Biochemist: An aspartate juts from a helix of our target, a bacterial barstar (barnase inhibitor) domain-containing protein, and all three CDR loops of the starting nanobody meet it.

Target: MRTIVVDCDTVQTEADFWSAYVTAAEPEGAAYFGRNLDAFWDGLNGGPGWPGECELKLVNTQSLHPLRDGQFVQALRDIASRSTFVKVTLE

Starting nanobody: QLQLVETGGGLVKPGGSLRLSCVVSGFIVGLPPMAWVRQAPGKELEWVSSISGFEGNTYYEDSVKGRFTISTDNAKNTLYLQMSSLKPEDTAVYYCARAHSIRDGYEPVHWGQGTQVTVSS

Predicted starting complex, target first:
Amino acid sequence: MRTIVVDCDTVQTEADFWSAYVTAAEPEGAAYFGRNLDAFWDGLNGGPGWPGECELKLVNTQSLHPLRDGQFVQALRDIASRSTFVKVTLE
Amino acid sequence: QLQLVETGGGLVKPGGSLRLSCVVSGFIVGLPPMAWVRQAPGKELEWVSSISGFEGNTYYEDSVKGRFTISTDNAKNTLYLQMSSLKPEDTAVYYCARAHSIRDGYEPVHWGQGTQVTVSS
């Protein structure tokens, strides 16, 4: 199973995170990818933003803690816990 | 195997209330964005309301704000539209839809057969 690393070290905004994801994963349908949490969930299930079956490692995720007062990274953890076609881990 | 089944429509007098239900199978109702859309006789489909999954928001078309409430019950895998203060212009077939979040907003991609709501004296 291939591994895709999304490095969050320089992420300051949600847009930075989505750009980092798209750059690292080169997902299918990137032009139509909504670049939000709902779009990410849909992409992990085969919709626009689909990275293929893989392990998606989000690293340096402490950079995400300021987004939405911690609620952004919390939502990513919830998504990770539910994802089945893509193994998502936060480090 | 995706299936969305709307119920709860009917004939109601102006000022009345109805609760529409949409039982889904093939996915968990609270995870993807969900929507209600409607089509009045001879009109185009009109978006009515949406509820986001992980973004945590509800949205309403201006003419229904304060009168309609969208919600989910994950235990029953059901989407609801509570409609109150109904007006004749609310007369339409109401469709439950699963949507994708895309660059230009929410795009309905699967929908049910619809349920007729008629508001008439």

Structural biologist: That is the target's D38, numbering sequentially along each chain rather than by an antibody scheme. Every structure and outcome here is computed, with no measurement behind it. Each mutant is built on and compared with the template, the best design so far.

Biochemist: The binder's S101, in CDR3, hydrogen-bonds to the target's N36 and rests against D38 and A39. Can S101->D be regarded as beneficial?

Structural biologist: No, it is predicted to be detrimental. No reliable bound arrangement emerges, perhaps because the new carboxylate would sit beside the target's acidic D38.

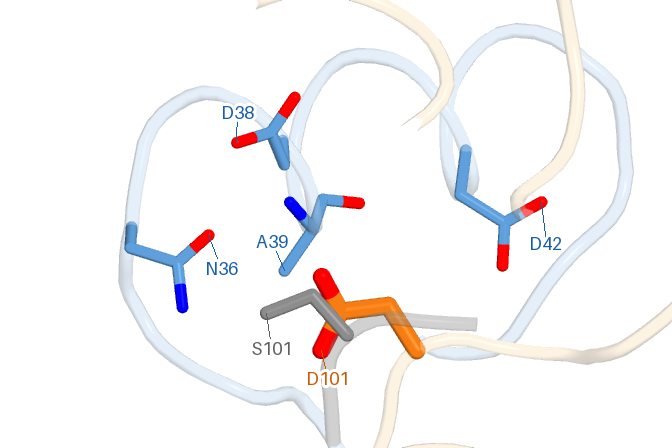
S101->D, with the old side chain gray, the new one orange, and target residues N36, D38, A39 and D42 blue. Here and below, any dashes link polar atoms that lie close in one sampled model; the description keeps to bonds found in a majority of the models.

Biochemist: P32 in CDR1 only grazes the target's W41. Would P32->M compromise the binder's hold?

Structural biologist: Yes, a weaker hold is expected, and the binder's placement becomes uncertain. So slight a contact explains little, but proline's rigid ring may help shape the loop.

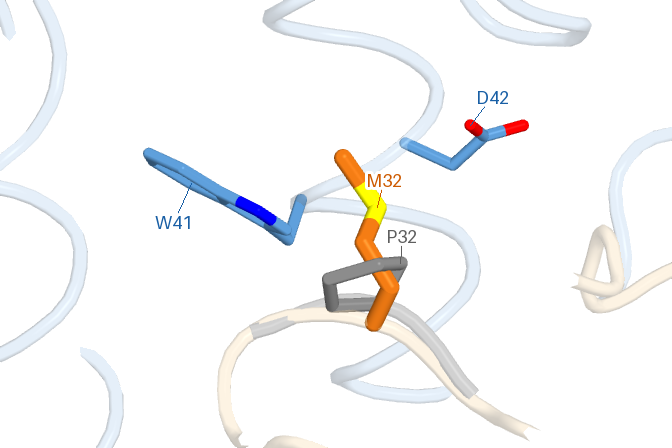
P32->M beside the target's W41 and D42.

Biochemist: CDR1's L31 lies against the target's W41 and R82. CDR2's E55 touches N36, L37 and D38, hydrogen-bonds to the L37 backbone and forms a salt bridge with R68. Is L31->I + E55->L a gain, loss or wash?

Structural biologist: A predicted wash, so the template stays. I31 makes a backbone hydrogen bond to the target's W41 and touches N45, while L55 keeps only the packing and backbone bond to D38. Contacts shift elsewhere, and a new hydrogen bond from the binder's S52 to D38 may offset some losses.

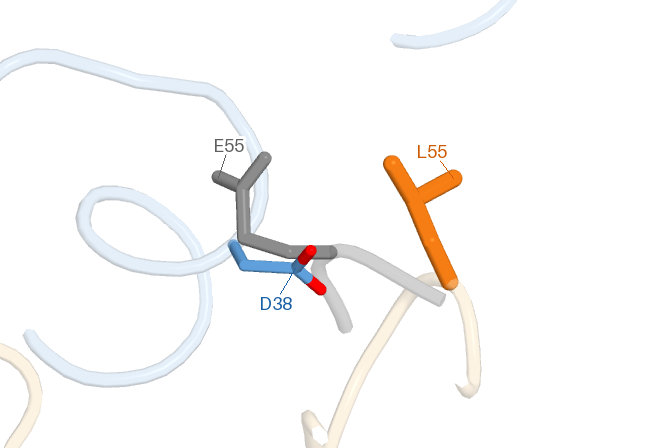
E55->L near the target's D38, with the old binder laid onto the new pose.

Biochemist: Give me a verdict on L31->P, replacing that same leucine against the target's W41 and R82.

Structural biologist: Decline, by prediction. The binder finds no convincing position. Proline lacks an amide hydrogen and restricts the backbone, which may distort this stretch of CDR1.

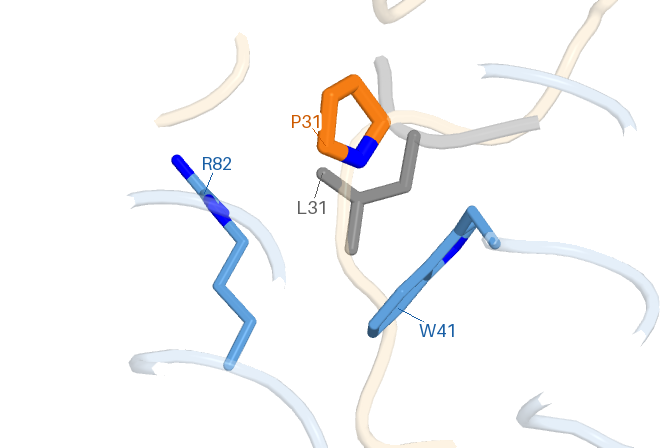
L31->P beside the target's W41 and R82.

Biochemist: Is E55->L alone beneficial, at the position that pairs with the target's R68?

Structural biologist: No, it is computed to be inconsequential, and is not kept. L55 again contacts only D38, and the binder's S52 again gains its hydrogen bond. Losing the salt bridge may be balanced by removing a negative charge near D38. The similar result suggests L31->I mattered little.

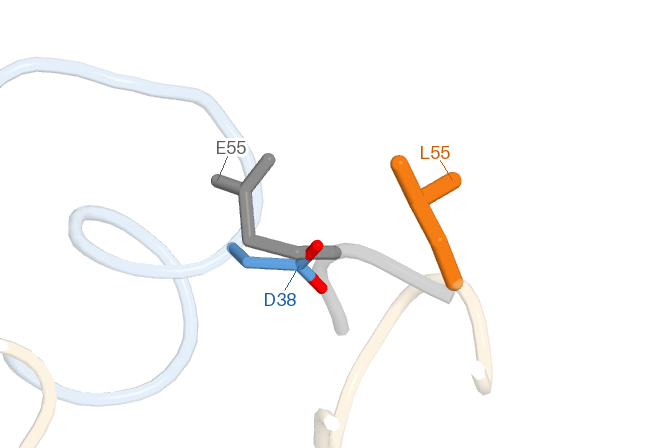
E55->L by the target's D38, with the old binder superposed on the new pose.

Biochemist: CDR2's F54 nestles among the target's L37, W41, D78 and I79, and CDR3's S101 bonds to N36. Would F54->Y + S101->T loosen the hold?

Structural biologist: Yes, that is the prediction, and no dependable complex appears. An added hydroxyl in a largely hydrophobic pocket or an added methyl against the helix could be responsible; the pair does not separate them.

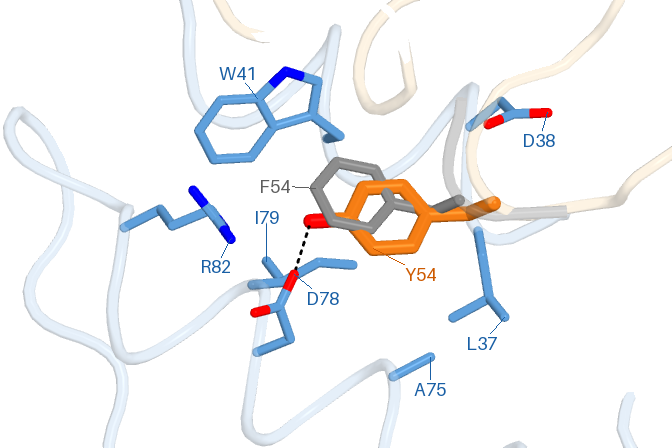
F54->Y among the target's L37, W41, D78 and I79.

Biochemist: CDR2's S52 just brushes D38, while CDR3's R103 hydrogen-bonds to the target's backbone at A31 and Y32. Quick check on S52->I + R103->D: gain, loss or wash?

Structural biologist: A large predicted loss, with no trustworthy contacts to inspect. Isoleucine may crowd D38, and aspartate cannot replace arginine as a hydrogen-bond donor to A31. Either could contribute.

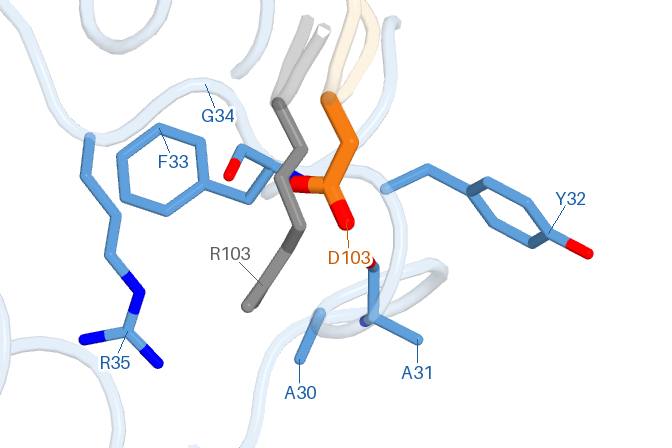
R103->D alongside target residues A30 through R35.

Biochemist: What follows from S101->F, replacing the serine against the target's N36, D38 and A39?

Structural biologist: Decline is expected. The binder cannot be placed with confidence, plausibly because a phenyl ring needs more room than the helix leaves.

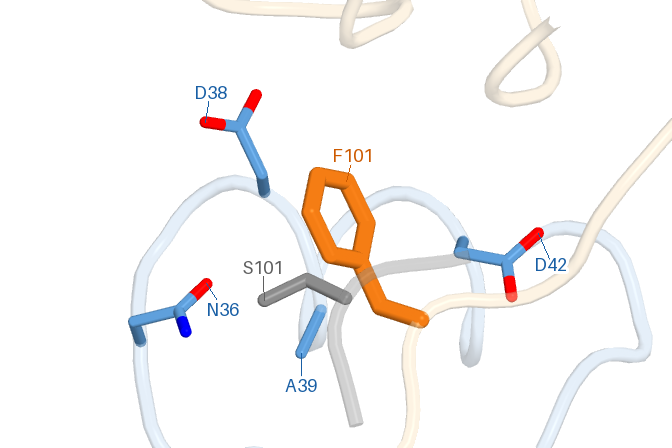
S101->F facing the target's N36, D38, A39 and D42.

Biochemist: Does F54->V benefit engagement, in the pocket lined by the target's L37, W41 and I79?

Structural biologist: No, it is modelled as detrimental, with no settled binding position. Valine is hydrophobic but probably too short to fill the ring's space.

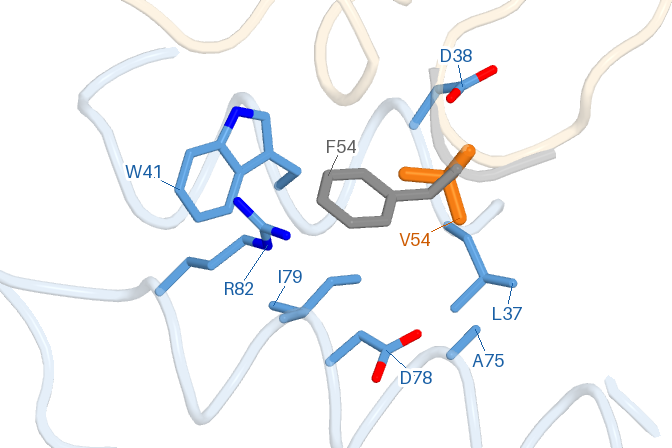
F54->V amid the target's L37, W41, D78 and I79.

Biochemist: H100 in CDR3 hydrogen-bonds to the target's D42 and leans on D42 and P48. Would H100->R compromise the hold?

Structural biologist: Unlikely; the predicted hold tightens greatly, and this becomes the template. R100 keeps the packing and forms a salt bridge with D42, while the binder's R98 loses its own. R103 also settles against the target's Y32. A long, positive side chain seems to suit this acidic edge.

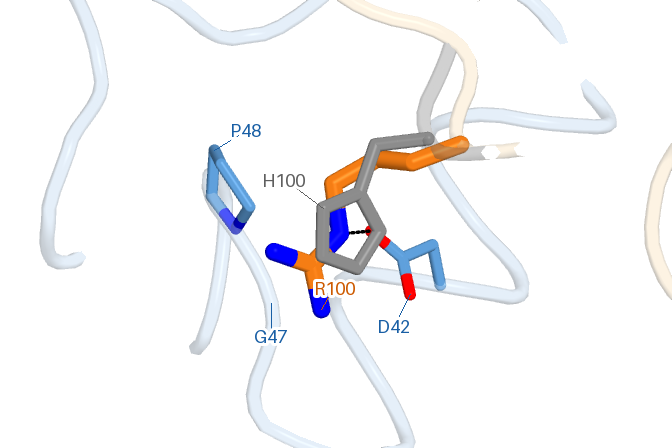
H100->R with the target's D42, G47 and P48.

Biochemist: The binder's E55 still bonds to the target's L37 backbone and pairs with R68. Gain, loss or wash for E55->R?

Structural biologist: A heavy computed loss, leaving the complex ill defined. Since leucine is tolerated in the starting design, the missing salt bridge is probably not the whole cause. Arginine's length, or repulsion from R68, may matter more.

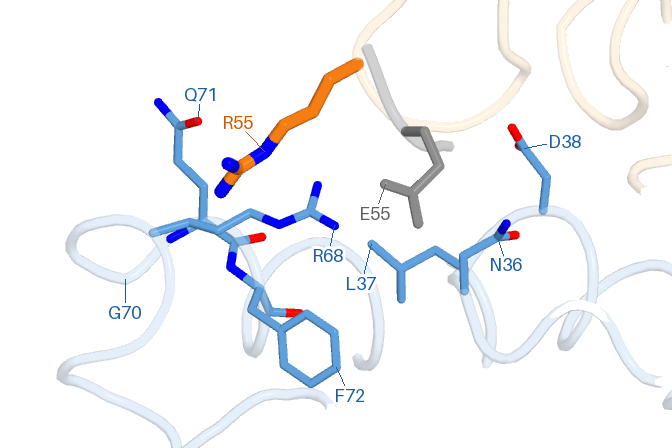
E55->R laid onto the earlier design's pose, near the target's N36, L37, D38 and R68.

Biochemist: CDR1's P33 rests on the target's D38. A verdict on P33->V?

Structural biologist: Improvement, as predicted binding goes, and it joins the template. V33 still rests on D38. The binder's S52 gains a hydrogen bond to D38 and S101 a backbone bond to D42, although R100 loses its salt bridge. Replacing proline may let the neighboring loops seat better.

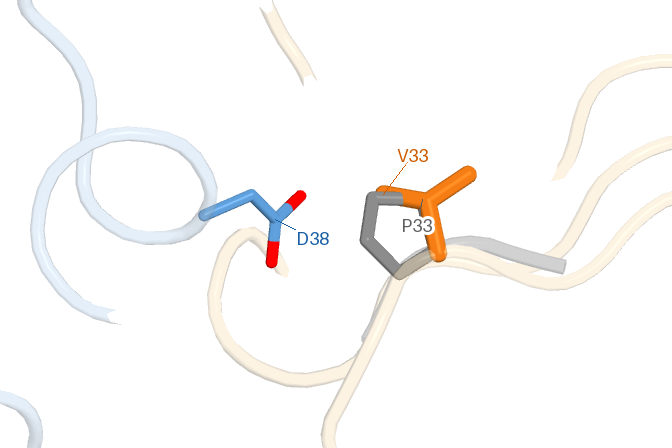
P33->V against the target's D38.

Biochemist: With the binder's S52 now bonded to D38, and E55 to L37 and R68, can S52->L + E55->T be called beneficial?

Structural biologist: No, it is predicted to be strongly detrimental, and gives no credible bound structure. Leucine cannot make serine's hydrogen bond and may crowd D38, while threonine gives up glutamate's reach and charge. Their shares are unknown.

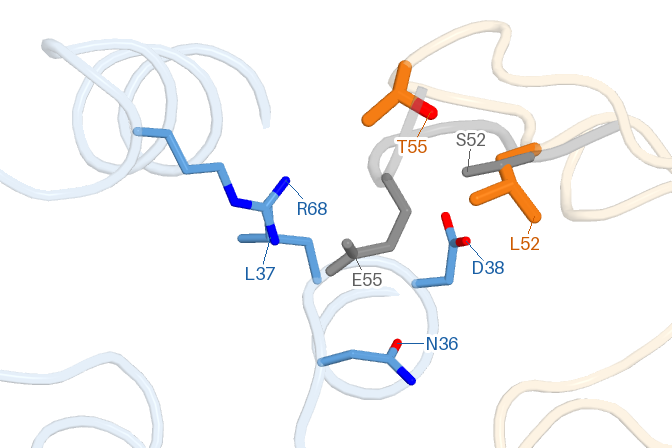
S52->L + E55->T laid onto the earlier design's pose, by the target's N36, L37, D38 and R68.

Biochemist: Would S52->G, at that same serine bonded to the target's D38, weaken the hold?

Structural biologist: Yes, the modelled hold weakens. G52 makes no lasting contact, and the binder's G53 loses its backbone bond to D38, though its Y106 now touches that aspartate. The serine hydroxyl appears useful, and glycine may also loosen the loop.

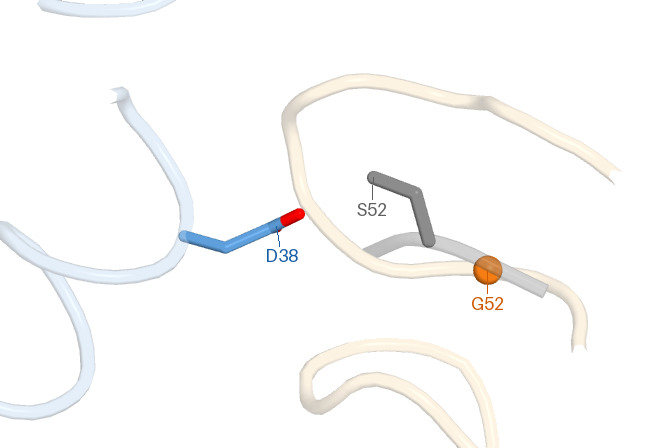
S52->G next to the target's D38.

Biochemist: In CDR3, R100 lies on the target's D42 and P48, and S101 bonds to N36 and D42. Is R100->Y + S101->A a gain, loss or wash?

Structural biologist: A predicted gain, and both mutations enter the template. Y100 spreads over the target's D42, G47 and P48. A101 loses the N36 bond but stays against D38 and A39 and keeps the backbone bond to D42. Elsewhere, the binder's F54 loses touch with D78. Fit may count for more than polarity here, though neither mutation can be credited alone.

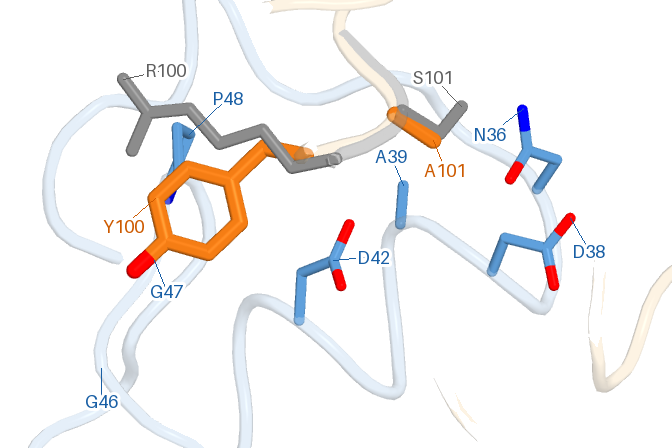
R100->Y + S101->A with the target's N36, D38, A39, D42, G47 and P48.

Biochemist: CDR2's G53 hardly meets D38, and CDR3's R103 bonds to the target's A31 and Y32 while lying against Y32. Your word for G53->N + R103->T?

Structural biologist: Decline, in the prediction. N53 makes a backbone bond to D38, and T103 keeps the Y32 contacts but loses A31. The binder's R98 regains its salt bridge, but L31 leaves the target's W41 and R82, and E55's charge nears D38. The costs probably outweigh the new bonds.

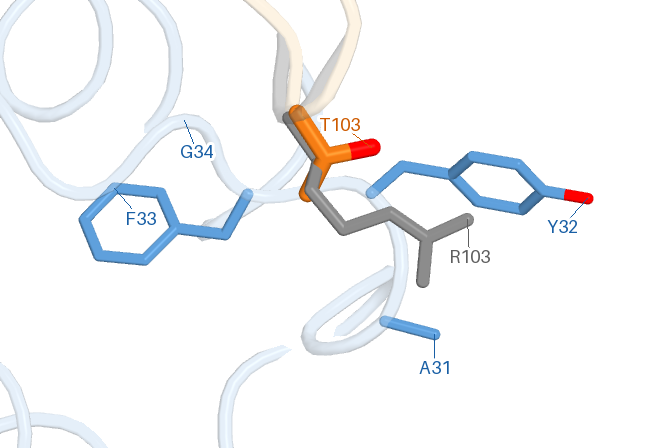
R103->T beside the target's A31, Y32, F33 and G34.

Biochemist: The binder's V33 sits on D38, and its R103 spans A31 and Y32. Does V33->T + R103->G help engagement?

Structural biologist: No, it is expected to be very detrimental. T33 only skims D38, and G103 retains just the backbone bond to Y32. The binder's Y106 gains a hydrogen bond to D38, apparently too little to replace the contacts lost at both positions.

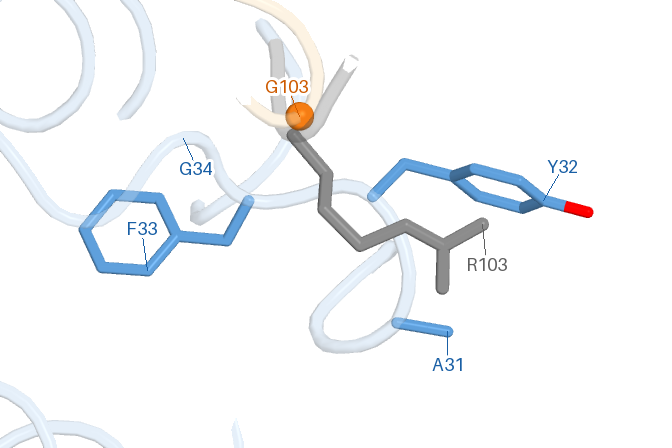
R103->G near the target's A31, Y32, F33 and G34.

Biochemist: The binder's S52 bonds to D38, and its Y100 covers D42, G47 and P48. Would S52->E + Y100->V compromise the hold?

Structural biologist: Yes, severely, by prediction. E52 presses a negative charge against D38, and the binder's E55 carboxylate comes close too. V100 reaches only D42. Repulsion and lost packing are both plausible causes.

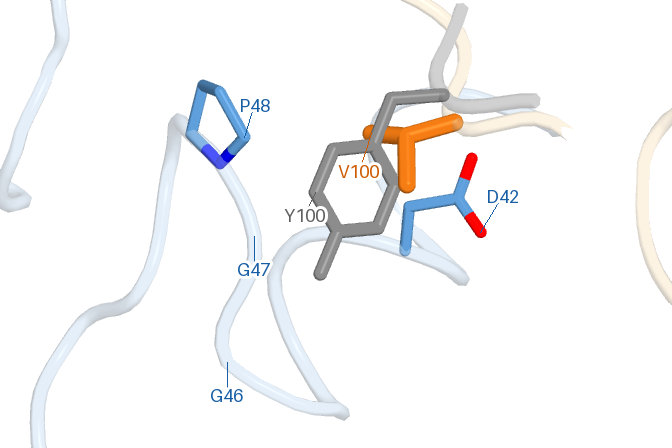
Y100->V with the target's D42, G46, G47 and P48.

Biochemist: CDR2's F54 contacts the target's L37, W41 and I79, with a backbone bond to D38. Sum up F54->L.

Structural biologist: Decline, as computed. L54 touches all those residues but loses the backbone bond. A flat aromatic ring probably fills the pocket better than a branched aliphatic chain.

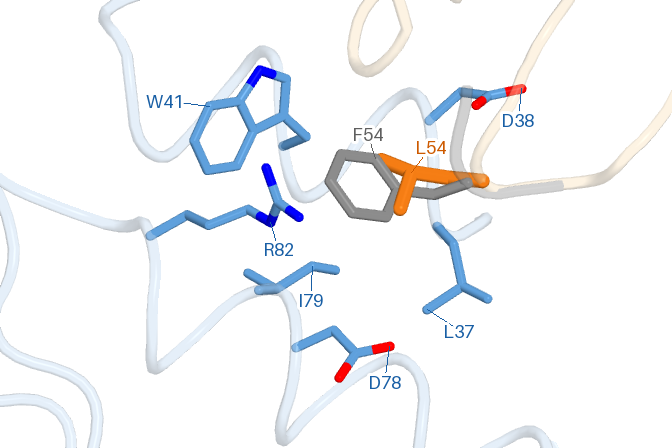
F54->L among the target's L37, D38, W41 and I79.

Biochemist: Which design ranks highest overall?

Structural biologist: The one carrying P33->V + H100->Y + S101->A. Its interface is confidently modelled, and its predicted binding is far better than the starting nanobody's.

Its sequence: QLQLVETGGGLVKPGGSLRLSCVVSGFIVGLPVMAWVRQAPGKELEWVSSISGFEGNTYYEDSVKGRFTISTDNAKNTLYLQMSSLKPEDTAVYYCARAYAIRDGYEPVHWGQGTQVTVSS

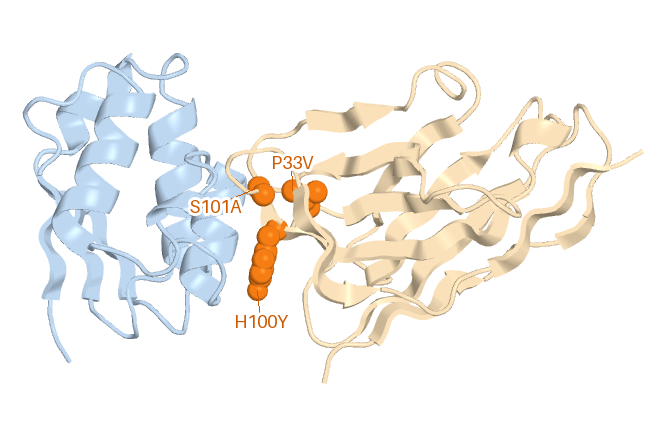
The whole final complex, target pale blue and binder pale orange, with the changed side chains V33, Y100 and A101 as orange spheres.

Biochemist: So what does this target want from a binder?

Structural biologist: The predictions favor compact, uncharged side chains around its D38: valine at binder position 33, a hydrogen-bonding serine at 52, and alanine or serine at 101. Larger residues flank them, with F54 in the target's L37, W41 and I79 pocket, tyrosine or arginine at 100 across D42 and P48, and R103 reaching the backbone at A31 and Y32. In CDR1, they favor an aliphatic residue at 31 near the target's W41, followed by proline at 32. The binder's E55 pairs with R68, though leucine serves about as well in the starting design.

They disfavor acidic or bulky residues at 101 and probably at 52, glycine at 52, arginine at 55, proline at 31, and smaller aliphatic residues at 54. Shortening 100 or 103 also looks unfavorable, although that evidence comes only from paired mutations.